# Tuning a minibinder against a HAD family phosphatase

A lysine, with its long hydrocarbon stem and charged tip, stands in a proline-rich loop on the surface of a HAD family phosphatase from Propionibacteriales. That loop, a second one bearing an arginine, and the helical surface between them formed the target site for a 93-residue minibinder. All structures and effects described here were computed, with binding judged at the modelled interface, and none was measured.

Target sequence: MPLKAVLWDMDGTLVDTEPYWFECEFEMAARYDAPWTEEHALNLVGLDLLDAAAYAKKHMGIEDLEPWQIRDEILEMVVTKLQGELPWRPGAMELLKEIKAAQIPTALVTMSYSSFVDPIIAAMPSGSFEVVVAGDQVSRGKPHPDPYLQAMSLLDVRPEDAVAIEDSPTGCASAAAAGCQVLAVPHRVSVDPKPSLHLVSSLTTVSLKELQGLVSRRRESSDNS

Starting binder: MSKSEEYLELLKSDEIFKKILKEFSLEPPDPDDDEEWDVFVEDLIIGYDFFLKDKAKETGEDISDYDDFLSDLLKALKEFSKEERRELLEAVR

The binder initially met the target through its second and third helices. Phe24, Ile46 and Phe50 supplied nonpolar packing, while Glu42 and Asp43 paired with the target's Arg140 and Lys19 paired with its Asp192. Asp54 lay against the loop lysine, Lys194.

Each round mutated the parent, meaning the best design up to that point, and was compared with it. All mutations were in the binder, and residues numbered above 93 belong to the target.

## Round 1: Position 54

The first mutation was aspartate 54 to alanine, in helix 3. The aspartate had packed against the target's Lys194 and Pro195 and hydrogen-bonded to Ser196. Predicted binding was weaker, and the parent was kept. Alanine retained only the Lys194 contact, probably because a methyl group can neither form a hydrogen bond nor reach as far along the loop.

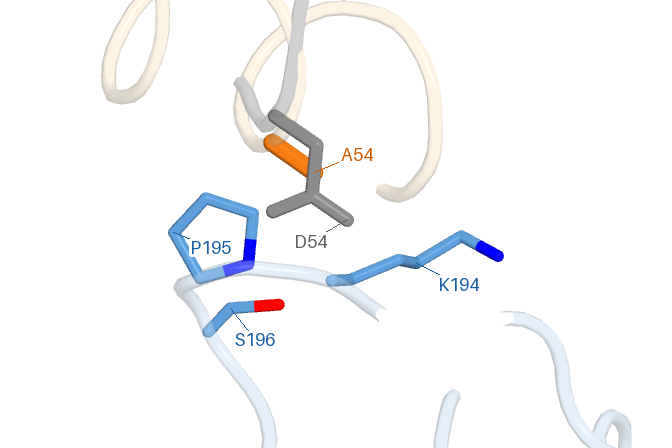
Aspartate 54 to alanine beside Lys194, Pro195 and Ser196, with the old side chain gray, the new one orange and target residues blue. These views use one predicted model apiece and draw its polar contacts as dashes; a bond that most other predictions lack is treated as absent in the text.

## Round 2: Position 57

One turn along helix 3, lysine 57 to tyrosine replaced a side chain that only grazed the target's Pro195. Computed binding went up, and this design became the parent. The tyrosine packed against Pro195, although Val39 lost a backbone hydrogen bond to Arg140. Aromatic rings stack well on proline, which likely explains the gain.

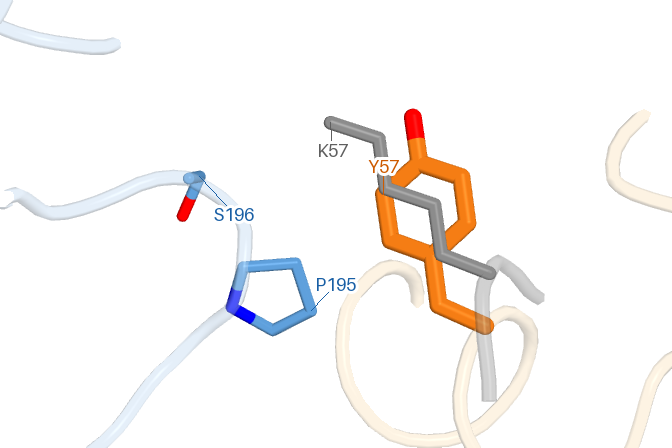
Lysine 57 to tyrosine, with the target's Pro195 and Ser196.

## Round 3: Position 54

Next came aspartate 54 to serine. In this parent the aspartate packed against Lys194, formed a salt bridge with it and hydrogen-bonded to Ser196. The variant had weaker predicted binding and was set aside. Serine still touched Lys194 and bonded to the backbone of Pro193, while Phe50 lost contact with Leu197. In this setting, the new bond apparently could not repay the loss of the acid's interactions.

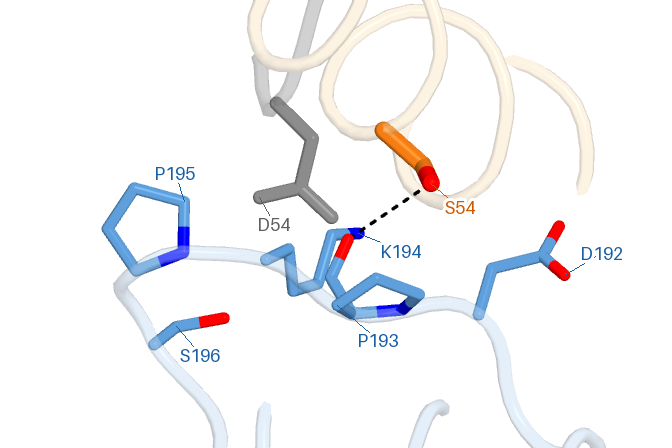
Aspartate 54 to serine, with the target loop from Asp192 to Ser196.

## Round 4: Positions 23, 26, 43 and 50

This round combined glutamate 23 to aspartate, leucine 26 to proline, aspartate 43 to glycine and phenylalanine 50 to glutamine. Glu23 had touched Pro169, and Leu26, in a loop, had no steady partner. Asp43 had engaged Arg140 and Pro143, while Phe50 had rested on Cys172, Ala173, Ala176, Lys194 and Leu197.

Computed binding fell sharply, leaving the parent in place. The variant could not be positioned reliably on the target. A polar amide seems a poor match for the greasy patch under Phe50, but no single mutation could be blamed.

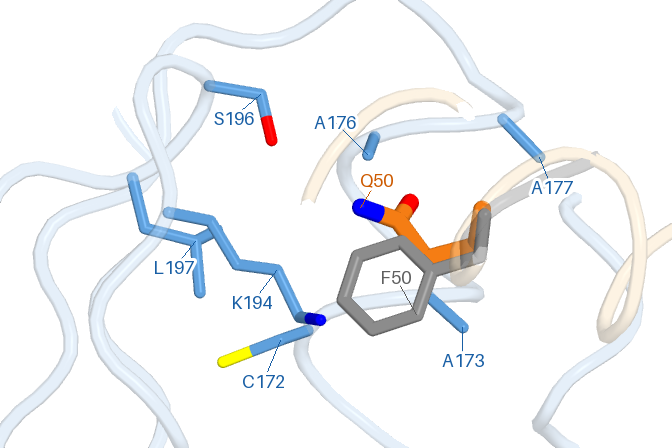
Phenylalanine 50 to glutamine, with the variant laid onto the parent's pose near Cys172, Ala173, Lys194 and Leu197.

## Round 5: Position 42

Glutamate 42 to tyrosine changed a helix 3 residue that lay against Arg140 and formed a salt bridge with it. Predicted binding was much weaker, so the mutation was dropped. No dependable binding arrangement emerged. Trading a charge partner for a bulky neutral ring may have unsettled this end of the interface.

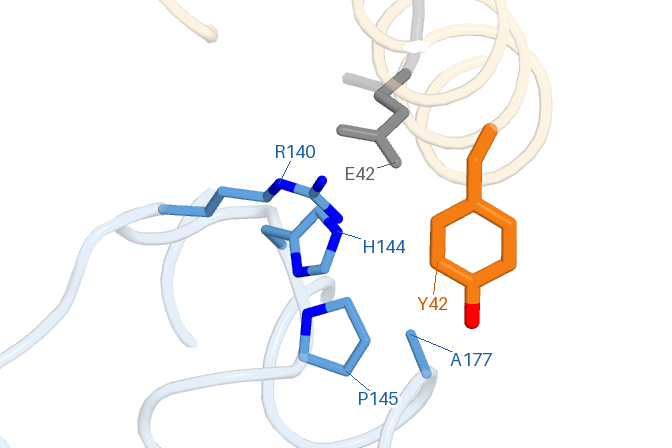
Glutamate 42 to tyrosine, with the target's Arg140, His144, Pro145 and Ala177.

## Round 6: Position 50

Phenylalanine 50 to tryptophan enlarged the ring resting on Cys172, Ala173, Ala176, Lys194 and Leu197. Computed binding went down, and phenylalanine stayed. Tryptophan kept those partners and added a backbone hydrogen bond to Lys194, but Glu23 came away from Pro169. The larger ring may have nudged the neighbouring helix out of place.

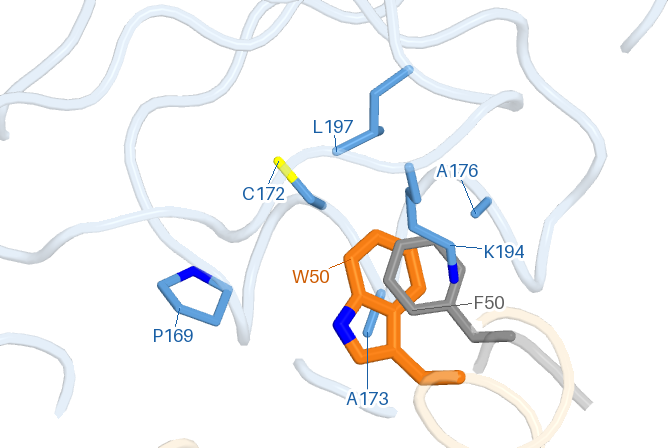
Phenylalanine 50 to tryptophan, among Pro169, Cys172, Ala173, Ala176, Lys194 and Leu197.

## Round 7: Position 19

In helix 2, lysine 19 to alanine altered the residue that formed a salt bridge with Asp192. The result was far weaker predicted binding, and the parent stood. Alanine made no lasting target contact, and the salt bridge between Asp54 and Lys194 also disappeared. In this parent, the lysine may have helped hold the acid-rich binder against the loop.

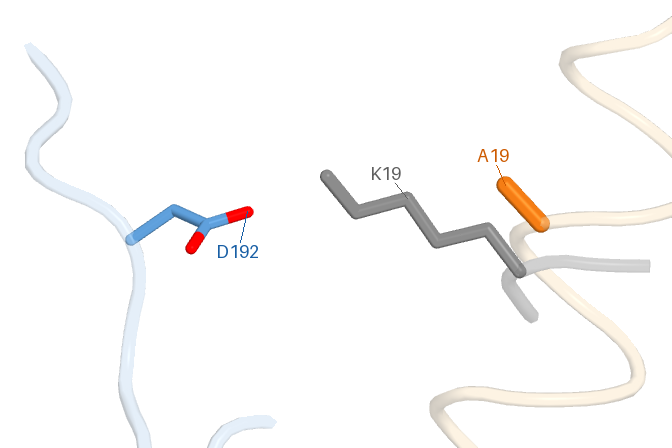
Lysine 19 to alanine, opposite the target's Asp192.

## Round 8: Position 53

Lysine 53 to glutamate reversed the charge of a helix 3 residue with no steady target contact. Predicted binding was stronger, making this the new parent.

The glutamate packed along Lys194, Pro195 and Ser196, and hydrogen-bonded to both the backbone and side chain of Ser196. A carboxylate accepts hydrogen bonds where a lysine cannot, which probably accounted for the gain. Meanwhile, Phe50 lost Ala176, and Asp54 now sat near the like-charged Asp192.

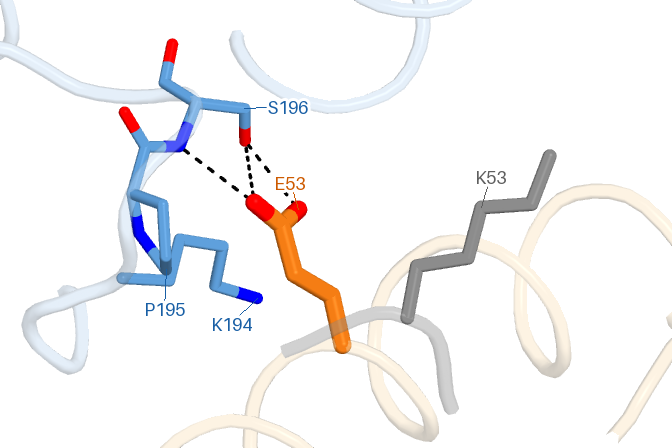
Lysine 53 to glutamate, with the target's Lys194, Pro195 and Ser196.

## Round 9: Positions 27, 42, 43 and 53

The mutations were glutamate 27 to proline, glutamate 42 to aspartate, aspartate 43 to glutamate and glutamate 53 to histidine. Glu27, in a loop, had been near the target's Asp51. The acids at 42 and 43 had paired with Arg140, and Glu53 had bonded to Ser196.

Computed binding dropped steeply, and none was retained. Asp42 kept its salt bridge, but Glu43 only packed on Pro143, and Pro27 and His53 had no steady partners. The lost Ser196 bonds and the missing salt bridge from position 43 were both plausible contributors.

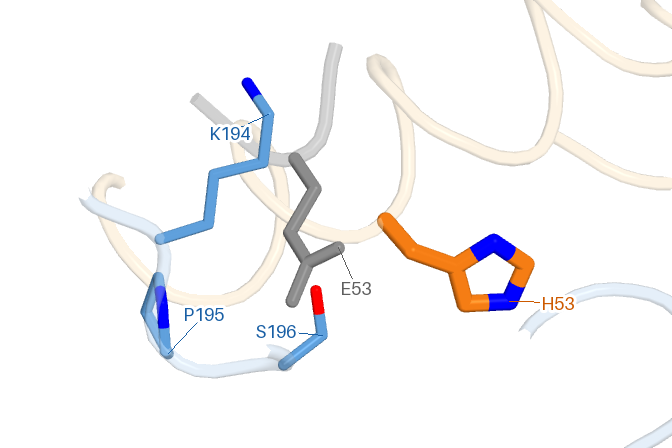
Glutamate 53 to histidine, with the target's Lys194, Pro195 and Ser196.

## Round 10: Position 19

Lysine 19 to asparagine put a neutral amide in place of Asp192's salt-bridge partner. The parent was kept, because predicted binding was weaker. Asparagine formed no stable contact with the target, suggesting that a short polar group could not stand in for the lysine's reach and charge here.

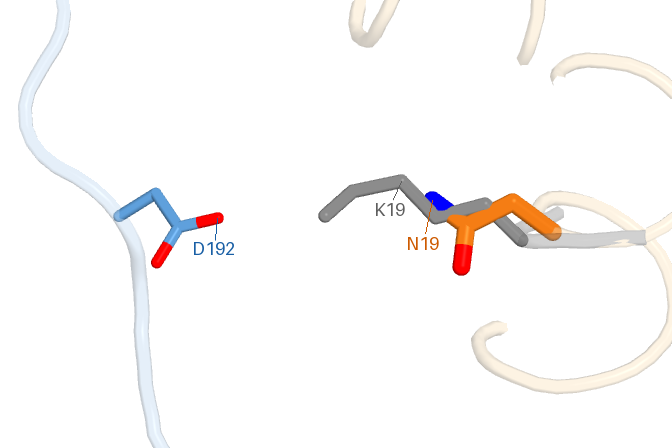
Lysine 19 to asparagine, opposite the target's Asp192.

## Round 11: Positions 19, 23, 42 and 43

Lysine 19 to glutamate was joined by glutamate 23 to serine, glutamate 42 to alanine and aspartate 43 to glutamate. Lys19 had paired with Asp192, Glu23 had touched Pro169 and made a backbone hydrogen bond to Thr170, and the other acids had paired with Arg140.

Predicted binding was far weaker, and the set was discarded. The binder's placement became uncertain, perhaps because charge pairs at both ends of the site were disturbed at once.

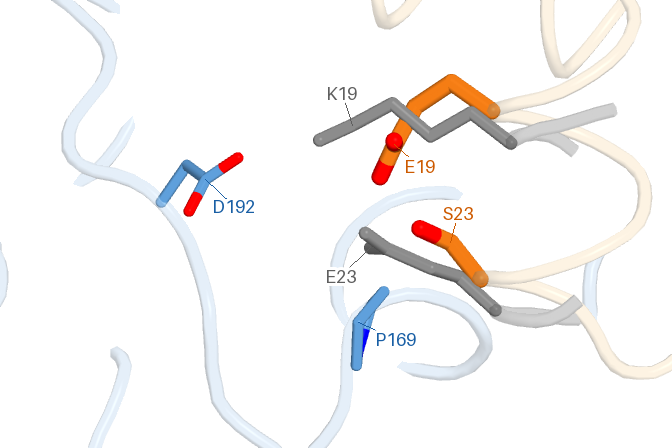
Glutamate 23 to serine and lysine 19 to glutamate, with the target's Pro169 and Asp192.

## Round 12: Position 42

Glutamate 42 to tyrosine was tried again, now alongside Glu53. As before, the glutamate had packed and paired with Arg140. Computed binding went down by a wide margin, and the parent remained. The tyrosine lay against His144 instead, and Glu53 lost its packing on Pro195 and Ser196. The ring seemed to shift the fit along the whole helix.

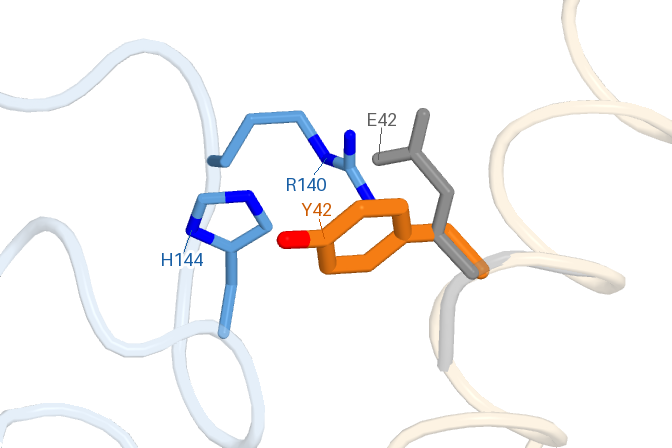
Glutamate 42 to tyrosine, with the target's Arg140 and His144.

## Round 13: Positions 19, 27, 43 and 54

This variant carried lysine 19 to glutamate, glutamate 27 to isoleucine, aspartate 43 to glycine and aspartate 54 to glycine. Lys19, Asp43 and Asp54 had formed salt bridges with Asp192, Arg140 and Lys194, respectively. Glu27 and Asp54 had also been near the target's Asp51 and Asp192, respectively.

Predicted binding was about the same, so the parent continued. Glu19 and Ile27 had no steady contacts, and the glycines only brushed the target. Leu26 gained packing on Pro143, and Val39 packed and hydrogen-bonded with His144. These contacts and reduced repulsion may have offset the missing salt bridges, which evidently were not essential in every setting.

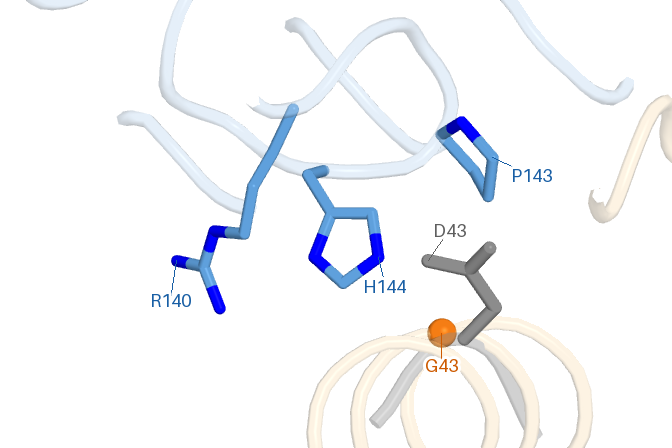
Aspartate 43 to glycine, with the target's Arg140, Pro143 and His144.

## Round 14: Position 54

Aspartate 54 to serine returned, this time next to Glu53. The aspartate had paired with Lys194 while lying close to Asp192. Computed binding went up, and the serine was carried forward.

Ser54 hydrogen-bonded to Lys194 and the Pro193 backbone, and Tyr57 spread its packing onto both residues. The parent differed from that of round 3 only by Glu53. With the glutamate now bonding to Ser196, the aspartate had probably become dispensable, and removing it eased the repulsion from Asp192.

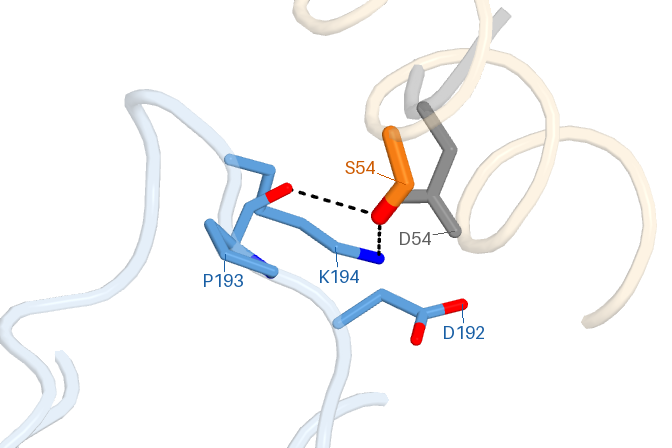
Aspartate 54 to serine, with the target's Asp192, Pro193 and Lys194.

## Round 15: Positions 19, 23, 50 and 51

Here the mutations were lysine 19 to arginine, glutamate 23 to proline, phenylalanine 50 to tyrosine and phenylalanine 51 to isoleucine. Lys19 had paired with Asp192, and Glu23 had made a backbone hydrogen bond to Thr170. Phe50 had covered Pro169, Cys172, Ala173, Lys194 and Leu197, while Phe51 only skimmed the surface.

Much weaker predicted binding left the parent unchanged. Arg19 and Ile51 had no steady partners, though Pro23 kept the Thr170 bond. Tyr50 bonded to the Asp192 backbone but left Pro169. Phe24 lost Pro143, and Glu53 lost its packing and backbone bond to Ser196. The interface appeared to have shifted, for reasons that could not be traced to one mutation.

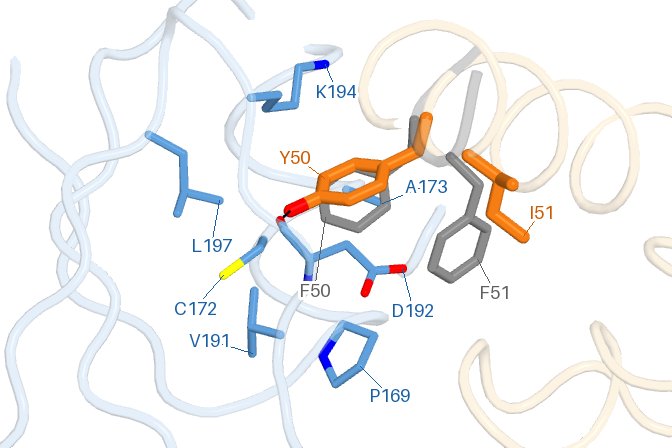
Phenylalanine 50 to tyrosine and phenylalanine 51 to isoleucine, near Pro169, Cys172, Ala173, Asp192, Lys194 and Leu197.

## Round 16: Positions 3, 23, 59 and 71

Lysine 3 to leucine, glutamate 23 to aspartate, threonine 59 to asparagine and serine 71 to lysine were made together. Only Glu23 had a steady target contact, its backbone hydrogen bond to Thr170.

Predicted binding was stronger, and all four were kept. Asp23 preserved that bond and packed on Pro169, while the other three, in helices 1, 3 and 4, still had no steady partners. Lys19 lost its salt bridge, and Glu27 no longer sat near the target's Asp51. The shorter acid may have fitted better, but its contribution was not isolated.

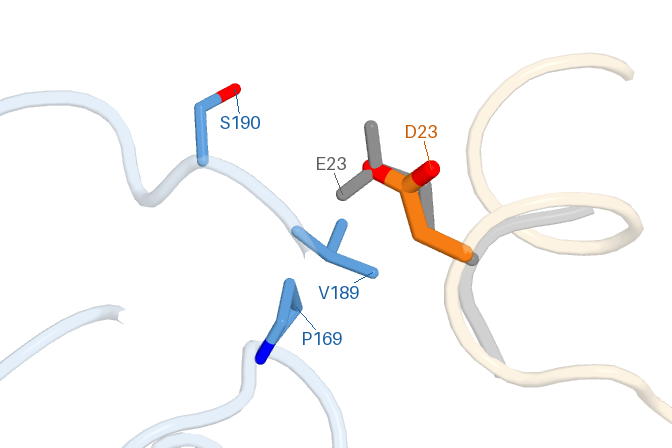
Glutamate 23 to aspartate, with the target's Pro169, Val189 and Ser190.

## What this target wants from a binder

The round 16 design was the best overall, with a confidently modelled interface and far stronger predicted binding than the start. It carried Leu3, Asp23, Glu53, Ser54, Tyr57, Asn59 and Lys71.

Final binder: MSLSEEYLELLKSDEIFKKILKDFSLEPPDPDDDEEWDVFVEDLIIGYDFFLESKAYENGEDISDYDDFLKDLLKALKEFSKEERRELLEAVR

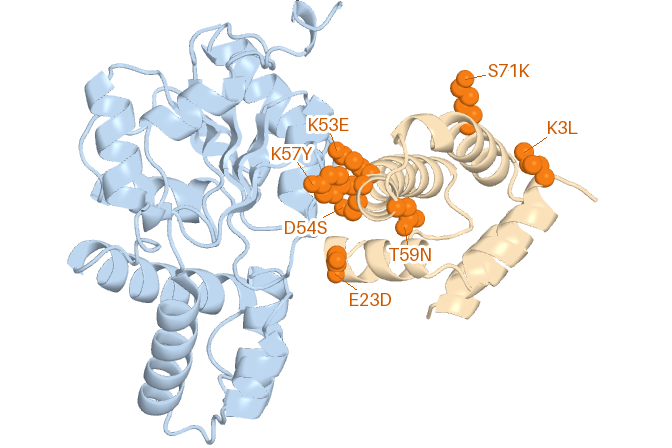
The final complex, with the target pale blue, the binder pale orange and side chains that differ from the start as orange spheres.

The predictions favored a nonpolar centre, with Phe24 and Ile46 over the target's Pro143 and its neighbours, and Phe50 on Pro169, Cys172, Ala173, Lys194 and Leu197. Acids at binder positions 42 and 43 met Arg140, with the clearest evidence for Glu42. Along the Lys194 loop, the preferred set was glutamate at 53 to bond with Ser196, a small hydroxyl at 54 and an aromatic ring at 57 against the prolines. Aspartate suited position 23, although it succeeded only as part of a group.

The predictions argued against tyrosine at 42, tryptophan at 50, and shrinking Asp54 before Glu53 was present. They also disfavored replacing Lys19 alone with a short neutral residue, even though its salt bridge was absent from the final model.